A phenylalanine on a strand near the start of the chain is the landmark of this site, with helices carrying histidines and arginines close by. The target is a GNAT acetyltransferase domain-containing protein from Micrococcales, and its partner is an 81-residue minibinder. Nothing here has been made or tested in a lab, so every structure and binding effect is a prediction.

Target sequence: MTAFRLRDATAQDADAASGLALRSKASWGYSAPFLEACRSELTFTSKQCSGGGMRIAEQHGRIIGFALVEPAGSEPELSALFVDPEHMGRGVGHALLVDALGAARRLGLHRLFLDSDPGAEPFYRRHGAWRVGETPSGSVAGRVIPRLCFDLARIETSQGAGPTA

Starting binder: MFYIALLEEDEDTLIFIYEDDGKYSALIYRSPNDVYVYADAEVERDEDGDIRVRVRDEDGEEEEIIVKAENIFDFLYFFLQ

Predicted complex (target, then binder):
């Protein structure tokens, strides 16, 4: 599978997005009790889907990934980015990330924060995120997970000079 | 490697060409709800500086996208370093 589309989510995407999030989380090898503890954070509502911050990747009418940007507050977040396990490694995650960062910049945000699953930290760092701290896991007592940031305000423009490396 | 270019004269369509882990992708952005992504692309730059992007659509059909050198926006390259 080499091509897909991106679009805004609608309220009708809630069940499919929630199912995809659970399948994606499960593919990381977590235990059944751990996944059950995560269910509420992996459930997305019709309001979240229709609120303007969720983007869907789809192929042949089926959802294959999604991302959610929540722009409010002092630390706007990329609060979700999930890819269907059957489509992992095919650029879906990167396209969703590029799209989400572009959307955040168009909203005037200077930074976008996320709490990364440890297994996903290399992906975000490879694409420009840096670690700004740790946060307690909502699902496992005593576990901390990385908190990462993208600096949208540090993007240089070439309005009077060429690009820099 | 990352390139952003204007694909059509009306300035409504952009192409984003990017590399991750040795693999190229091309994203065609017409509007927030009209975005098409080629997740596996062959990319080469010819002697005139134009970029040739060979891709397969959802049905597996091959097509070629030509990005003219004069339509490439170098300054957006830093956005995704």
């Amino acid at each position: 599978m080499t091509a897909f589309r991106l679009r805004d989510a609608t309220a009708q995407d809630a069940d499919a997005a929630s199912g995809l999030a659970l399948r994606s989380k499960a593919s990381w090898g977590y235990s059944a009790p751990f996944l059950e503890a995560c269910r509420s954070e992996l459930t997305f509502t019709s309001k979240q889907c229709s609120g303007g911050g969720m983007r869907i990747a789809e192929q042949h009418g089926r959802i294959i990934g999604f991302a959610l940007v929540e722009p409010a507050g002092s630390e706007p977040e990329l609060s979700a980015l999930f890819v269907d396990p059957e489509h992992m490694g095919r650029g879906v995650g990167h396209a969703l990330l590029v799209d989400a960062l572009g959307a955040a910049r168009r909203l005037g945000l200077h930074r976008l924060f996320l709490d990364s699953d440890p297994g996903a930290e290399p992906f975000y760092r490879r694409h420009g995120a840096w670690r700004v701290g740790e946060t307690p896991s909502g699902s496992v007592a005593g576990r901390v997970i990385p908190r990462l940031c993208f600096d949208l305000a540090r993007i240089e423009t070439s309005q009077g000079a060429g690009p820099t490396a | 490697m990352f390139y952003i270019a204007l694909l059509e004269e009306d300035e409504d369509t952009l192409i984003f060409i990017y590399e991750d882990d040795g693999k190229y992708s091309a994203l065609i952005y017409r509007s927030p709800n009209d975005v098409y992504v080629y997740a596996d692309a062959e990319v080469e730059r010819d002697e005139d500086g134009d970029i040739r992007v060979r891709v397969r659509d959802e049905d597996g059909e091959e097509e070629e996208i030509i990005v003219k050198a004069e339509n490439i926006f170098d300054f957006l390259y830093f956005f995704l370093q």

At the outset, the binder's fourth strand pairs backbone to backbone with target Thr2, Phe4 and Leu6, while its second strand rests against target His94. Each variant mutates the binder and is compared with the incumbent, the best design so far.

Is Asp20Lys with Val37Ile bad news for predicted binding? Binder Asp20, on the second strand, touches target His94, forms a salt bridge with Arg126 and hydrogen-bonds to His127. Binder Val37, on the pairing strand, packs against target Phe4, Leu6 and Ala95.

Result: Yes, predicted binding suffers badly, and no reliable pose emerges. Lysine may repel the target's arginine, or isoleucine may crowd the strand pairing; either could be responsible.

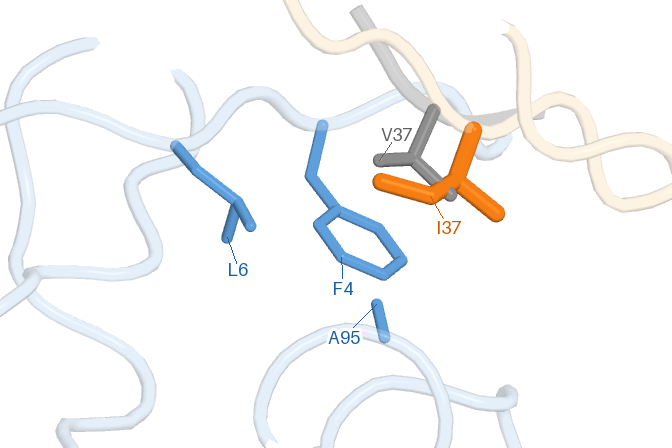
Val37Ile near target Phe4, Leu6 and Ala95, with the old side chain gray, the new one orange and target residues blue. Dashes in these pictures mark polar contacts in a single prediction; the text follows the consensus of the predictions, so the two can differ.

Does Asp20Ser with Pro32Gln strengthen the modelled hold on the target? Alongside the same aspartate, this changes a loop proline whose backbone hydrogen-bonds to target Arg55.

Result: No, predicted binding stays roughly where it was, as does the incumbent. Binder Ser20 keeps only the His94 contact, while Gln32 retains the backbone bond, leans on target Arg55 and hydrogen-bonds to Arg106. Gains may offset losses.

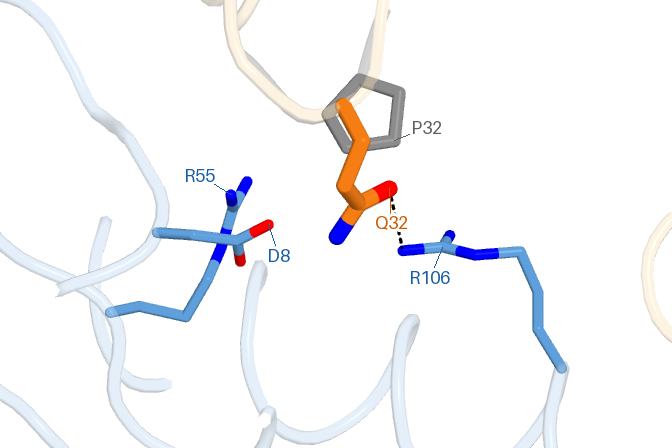
Pro32Gln with target Asp8, Arg55 and Arg106.

True or false: Tyr29Ile is predicted to favor binding. The tyrosine, on the binder's third strand, hydrogen-bonds to target Arg106.

Result: False; it is predicted to disfavor binding strongly. Isoleucine finds no lasting contact, and the binder shifts. The position probably needs tyrosine's reach and its polar tip.

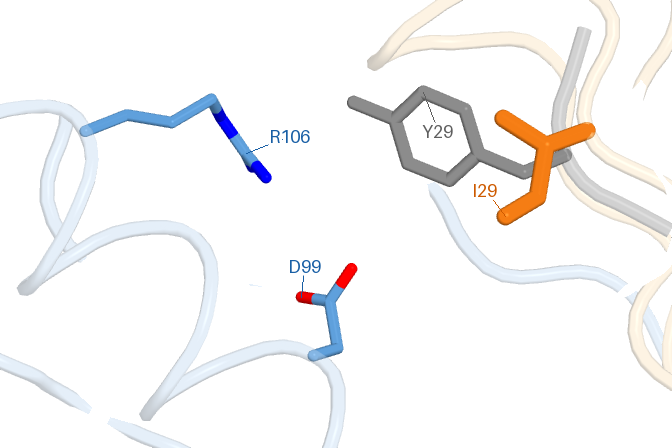
Tyr29Ile with target Asp99 and Arg106.

Do Asn33Ser and Phe78Leu spell trouble for computed binding? Both sit in binder loops, where Asn33 hydrogen-bonds to the backbone and side chain of target Asp8 and Phe78 just grazes target Glu156.

Result: Yes, computed binding falls steeply. The pose moves, serine only brushes target Leu6, and leucine has no stable partner. Losing the Asp8 bonds may matter, but the mutations cannot be separated.

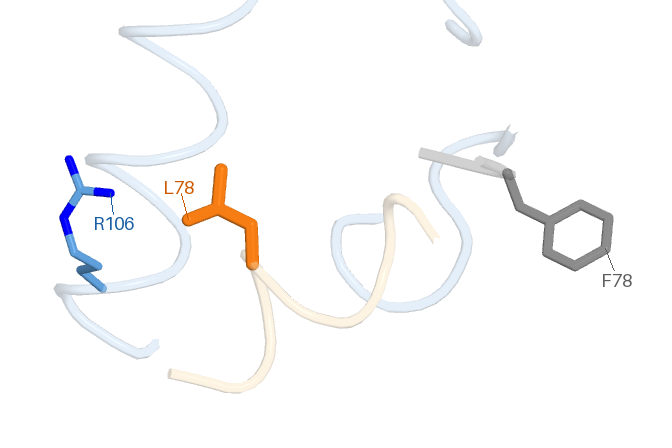
Phe78Leu near target Arg106, with the old binder laid onto the new pose.

Do Tyr29Glu, Asn33Trp and Phe78Leu tighten the predicted grip? They replace the binder residues that meet target Arg106, Asp8 and, faintly, Glu156.

Result: No, predicted binding gets much weaker, with no trustworthy placement of the binder. Losing the tyrosine was costly by itself and could be enough here, though the bulky tryptophan may contribute.

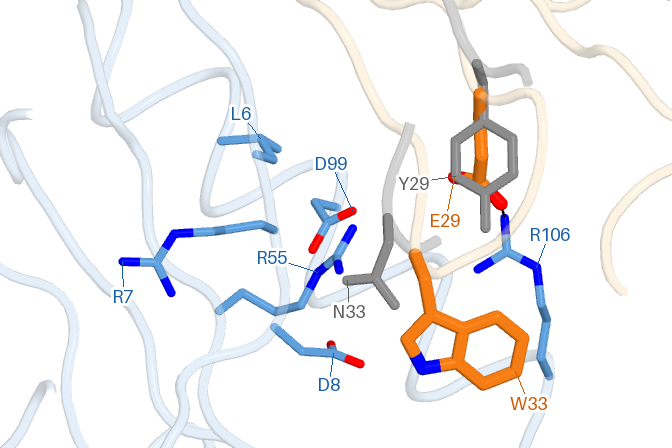
Asn33Trp and Tyr29Glu with target Leu6, Arg7, Asp8, Arg55, Asp99 and Arg106.

True or false: Glu58Met would favor binding in the model. This binder loop glutamate touches target Ala3 and His60, bonds to the His60 backbone and forms a salt bridge with Arg5.

Result: True. Predicted binding improves, and this variant becomes the incumbent. Methionine lies across target Ala3, Phe4, Arg5, Gln59 and His60, while binder Asp34 takes over the salt bridge. A flexible, nonpolar chain seems to cover this patch better than a charged one.

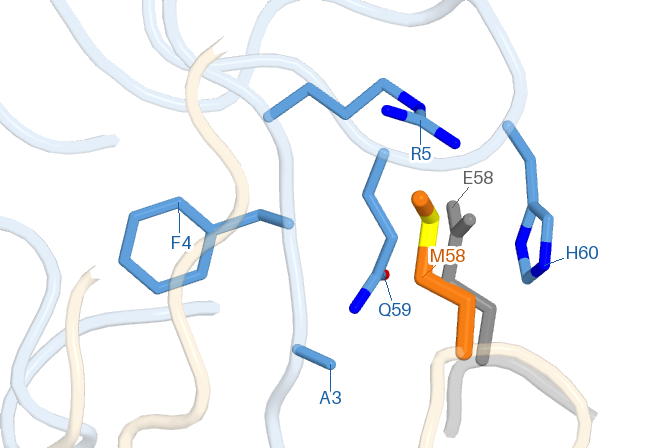
Glu58Met with target Ala3, Phe4, Arg5, Gln59 and His60.

Is swapping in Phe73Leu and Phe75Asp bad news for modelled binding? Both binder loop rings skim the target's tail, Phe73 at Gln159 and Ala161, and Phe75 at Ala161.

Result: No, good news: modelled binding rises, and both mutations carry forward. Leucine makes no persistent contact, and aspartate hardly reaches target Thr157. Elsewhere, binder Phe2 meets target Thr157, Phe16 meets Val98, and Tyr18 bonds to the Ala95 backbone, so the benefit may be indirect.

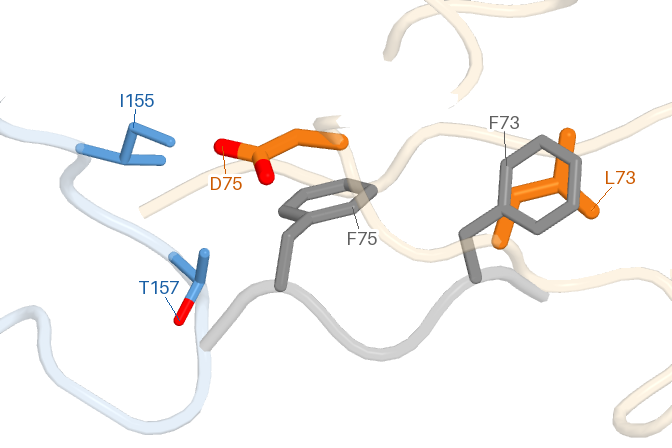
Phe75Asp and Phe73Leu near target Ile155 and Thr157, with the old binder laid onto the new pose.

Does Asp74Ala strengthen predicted binding? This binder loop residue has no regular contact with the target.

Result: No, predicted binding gets weaker. Alanine makes no steady contact either, yet the contacts just gained by binder Phe2, Phe16 and Tyr18 disappear. Direct interactions don't explain this; perhaps the aspartate helps shape its loop.

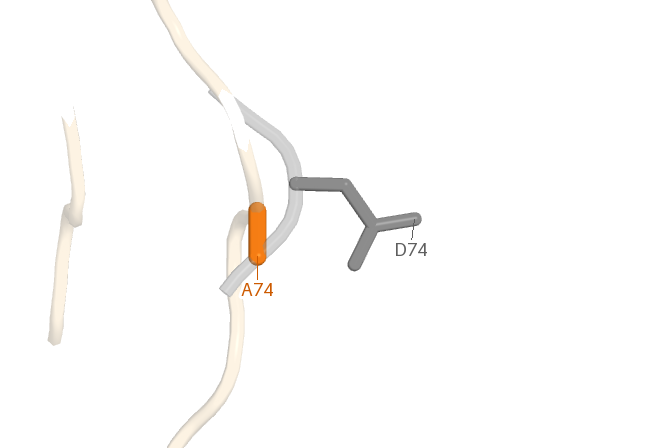
Asp74Ala, with no target residue close enough to draw.

True or false: Ala69Arg together with Asp74Ala is expected to favor binding. Neither binder loop position holds on to the target.

Result: False; the pair is expected to disfavor binding. Neither new residue engages, the pose shifts, and binder Phe2 and Phe16 again lose their partners. The arginine does not rescue Asp74Ala.

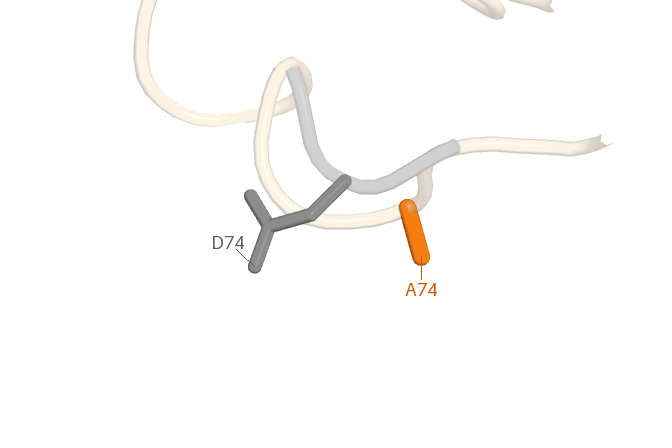
Asp74Ala with the old binder laid onto the new pose and no target residue close enough to draw.

Are Asp20Ala and Met58Glu bad news in the prediction? Binder Asp20 engages target His94, Arg126 and His127, while Met58 covers target Ala3 through Arg5, plus Gln59 and His60.

Result: Yes, predicted binding suffers heavily. Alanine keeps only target His94 and glutamate only Ala3, although binder Asp21 picks up Arg126. Undoing the helpful methionine probably accounts for part of the drop, and the lost polar bonds may add to it.

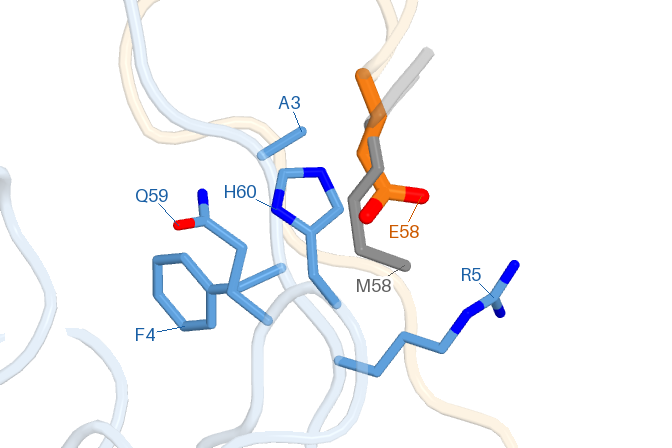
Met58Glu with target Ala3, Phe4, Arg5, Gln59 and His60.

Does Asn33Ser with Val35Ala give a firmer computed hold? Binder Asn33 now touches target Arg7 and bonds to the Asp8 backbone. Binder Val35, on the pairing strand, meets target Leu6 through both backbone and side chain.

Result: No, computed binding gets far weaker. Alanine keeps the Leu6 contacts, but serine disengages and the binder moves, costing Tyr18 its contacts with target Ala95 and Val98. Trimming both neighbors may loosen this end of the pairing.

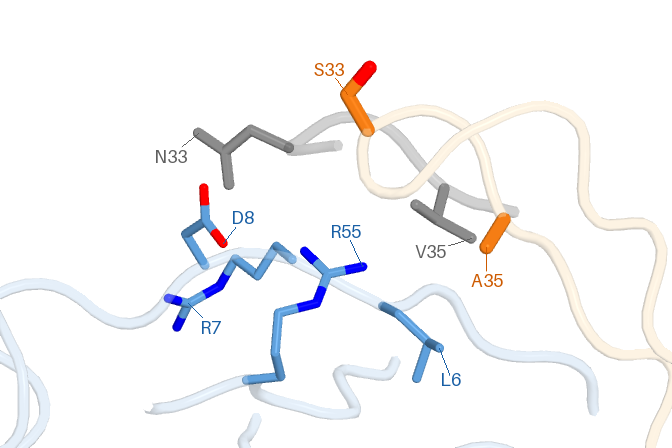
Val35Ala and Asn33Ser with target Leu6, Arg7, Asp8 and Arg55.

True or false: Gly60Leu favors predicted binding. The glycine, on the binder's sixth strand, makes glancing contact with target Met1.

Result: False; it sharply disfavors predicted binding. Leucine does settle against that methionine, but binder Tyr18 loses its bond to target Ala95, and other contacts with the target's tail go too. The backbone here may need glycine's flexibility or small size.

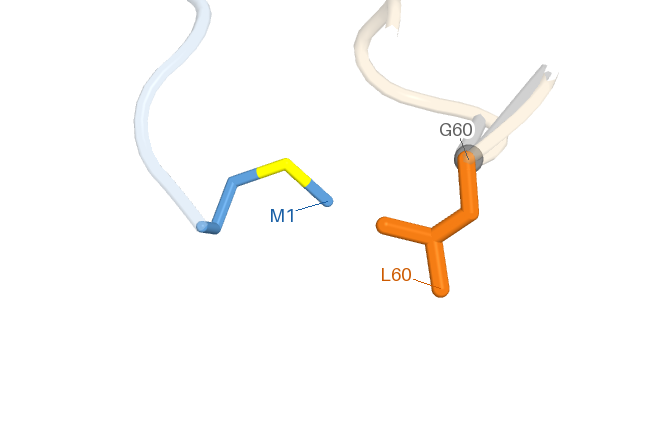
Gly60Leu beside target Met1.

Is Phe2Tyr bad news for expected binding? The ring, on the binder's first strand, rests on target Thr157.

Result: No, the prediction is neutral, and the incumbent stays. Tyrosine only brushes target Glu156, which suggests the original contact contributes little.

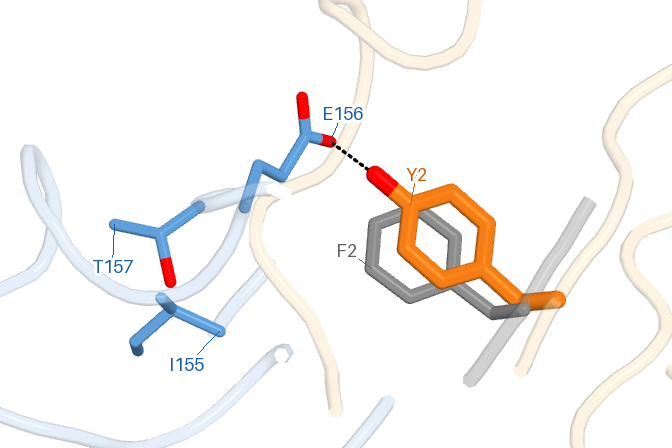
Phe2Tyr with target Ile155, Glu156 and Thr157.

Do Leu6Ile, Asn33Ser and Ala39Leu strengthen the modelled hold? Binder Leu6, on the first strand, has no steady partner, and Asn33 meets target Arg7 and Asp8. Binder Ala39 pairs with the backbone of target Thr2 and touches Gly91.

Result: Yes, modelled binding strengthens, and all three mutations enter the incumbent. Isoleucine stays out of the interface and serine makes only light contacts. Leucine keeps the pairing and extends to target Met1 and Phe4, while binder Arg56 and Asp57 engage target Thr2. That added packing is the likeliest cause, though it was never tried alone. Asn33Ser, seen earlier in losing variants, is evidently tolerable in this company.

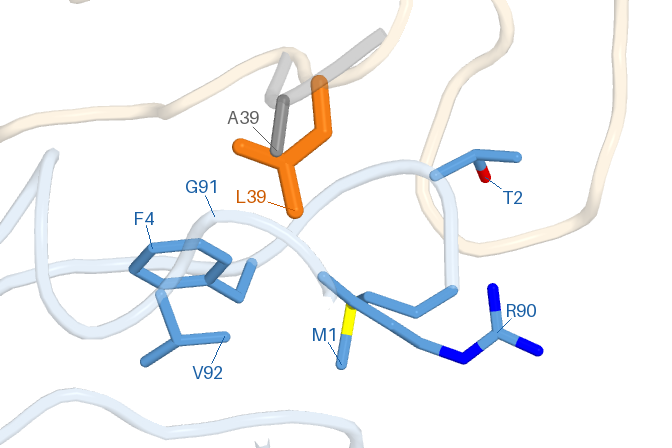
Ala39Leu with target Met1, Thr2, Phe4, Arg90, Gly91 and Val92.

True or false: Leu27Ile, Tyr29Lys and Val37Leu would favor binding as computed. On the binder's third strand, Leu27 skims target Ala95, Val98 and Asp99, and Tyr29 now hydrogen-bonds to Asp99. Binder Val37 pairs with target Phe4 and touches Leu6.

Result: False; computed binding drops severely, leaving no dependable pose. Blame cannot be assigned, but this fits the earlier losses when Tyr29 was replaced or Val37 enlarged.

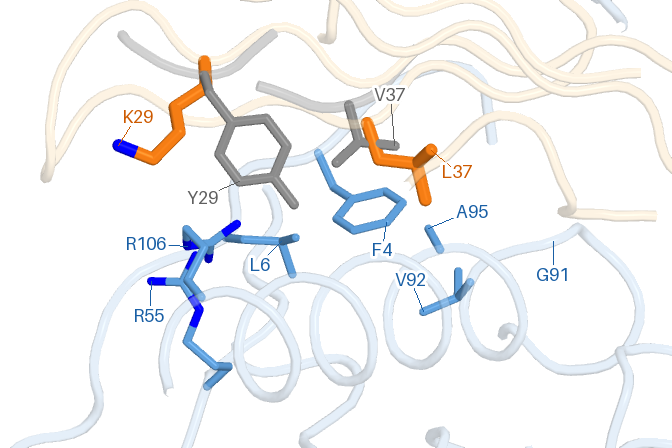
Val37Leu and Tyr29Lys, laid onto the earlier design's pose, with target Phe4, Leu6, Arg55, Gly91, Val92, Ala95 and Arg106.

Would Phe2His, Asp20Tyr and Tyr36Glu be bad news for predicted binding? Binder Phe2 now has no lasting contact, Asp20 bonds to target His94 and Arg126, and Tyr36, on the pairing strand, lies against target Ala3 and Arg5.

Result: Yes, predicted binding suffers, and the pose shifts. Histidine finds no partner, the new tyrosine touches target His94 and His127, and glutamate merely grazes Phe4. Losing the salt bridges to Arg126 and the ring over the target's strand may both count.

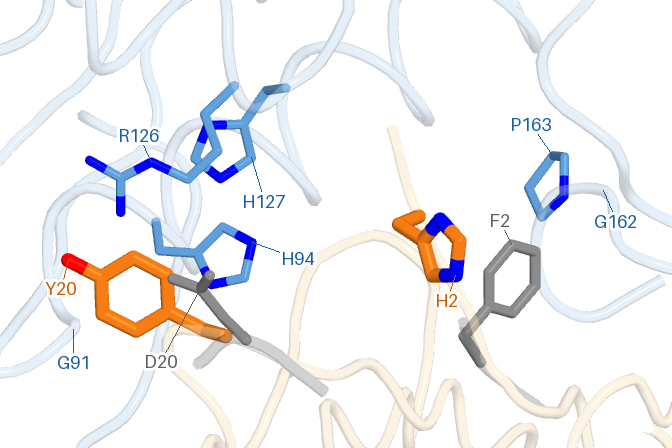
Asp20Tyr and Phe2His with target Gly91, His94, Arg126, His127, Gly162 and Pro163.

The best design overall carries Leu6Ile, Asn33Ser, Ala39Leu, Glu58Met, Phe73Leu and Phe75Asp. It is predicted to bind far better than the start, with a confidently modelled interface.

Final binder: MFYIAILEEDEDTLIFIYEDDGKYSALIYRSPSDVYVYLDAEVERDEDGDIRVRVRDMDGEEEEIIVKAENILDDLYFFLQ

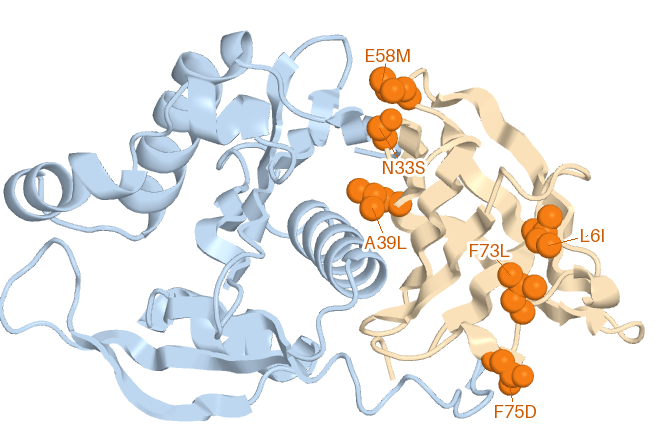
The whole final complex, with the target pale blue, the binder pale orange and side chains that differ from the start as orange spheres.

So what does this target want? The predictions favor a strand that pairs with target Thr2, Phe4 and Leu6, backed by nonpolar packing. On the binder, that means compact valines at 35 and 37, tyrosine at 36, leucine at 39, and methionine rather than glutamate at 58, the one gain traced to a single mutation.

Against the helices, the predictions favor binder Tyr18 over target His94 and Val98, Tyr29 reaching target Asp99, and Phe79 against target Gly102 and Arg105. Binder aspartates at 20 and 21 complement target Arg126, though serine at 20 is tolerated alongside Pro32Gln. The binder's rings at 73 and 75 appear dispensable.

The predictions argue against replacing binder Tyr29, putting bulk at Gly60, or trading Asp74 for alanine, even though it sits off the interface. Larger side chains at 37 also look risky, although they were only tried alongside other mutations.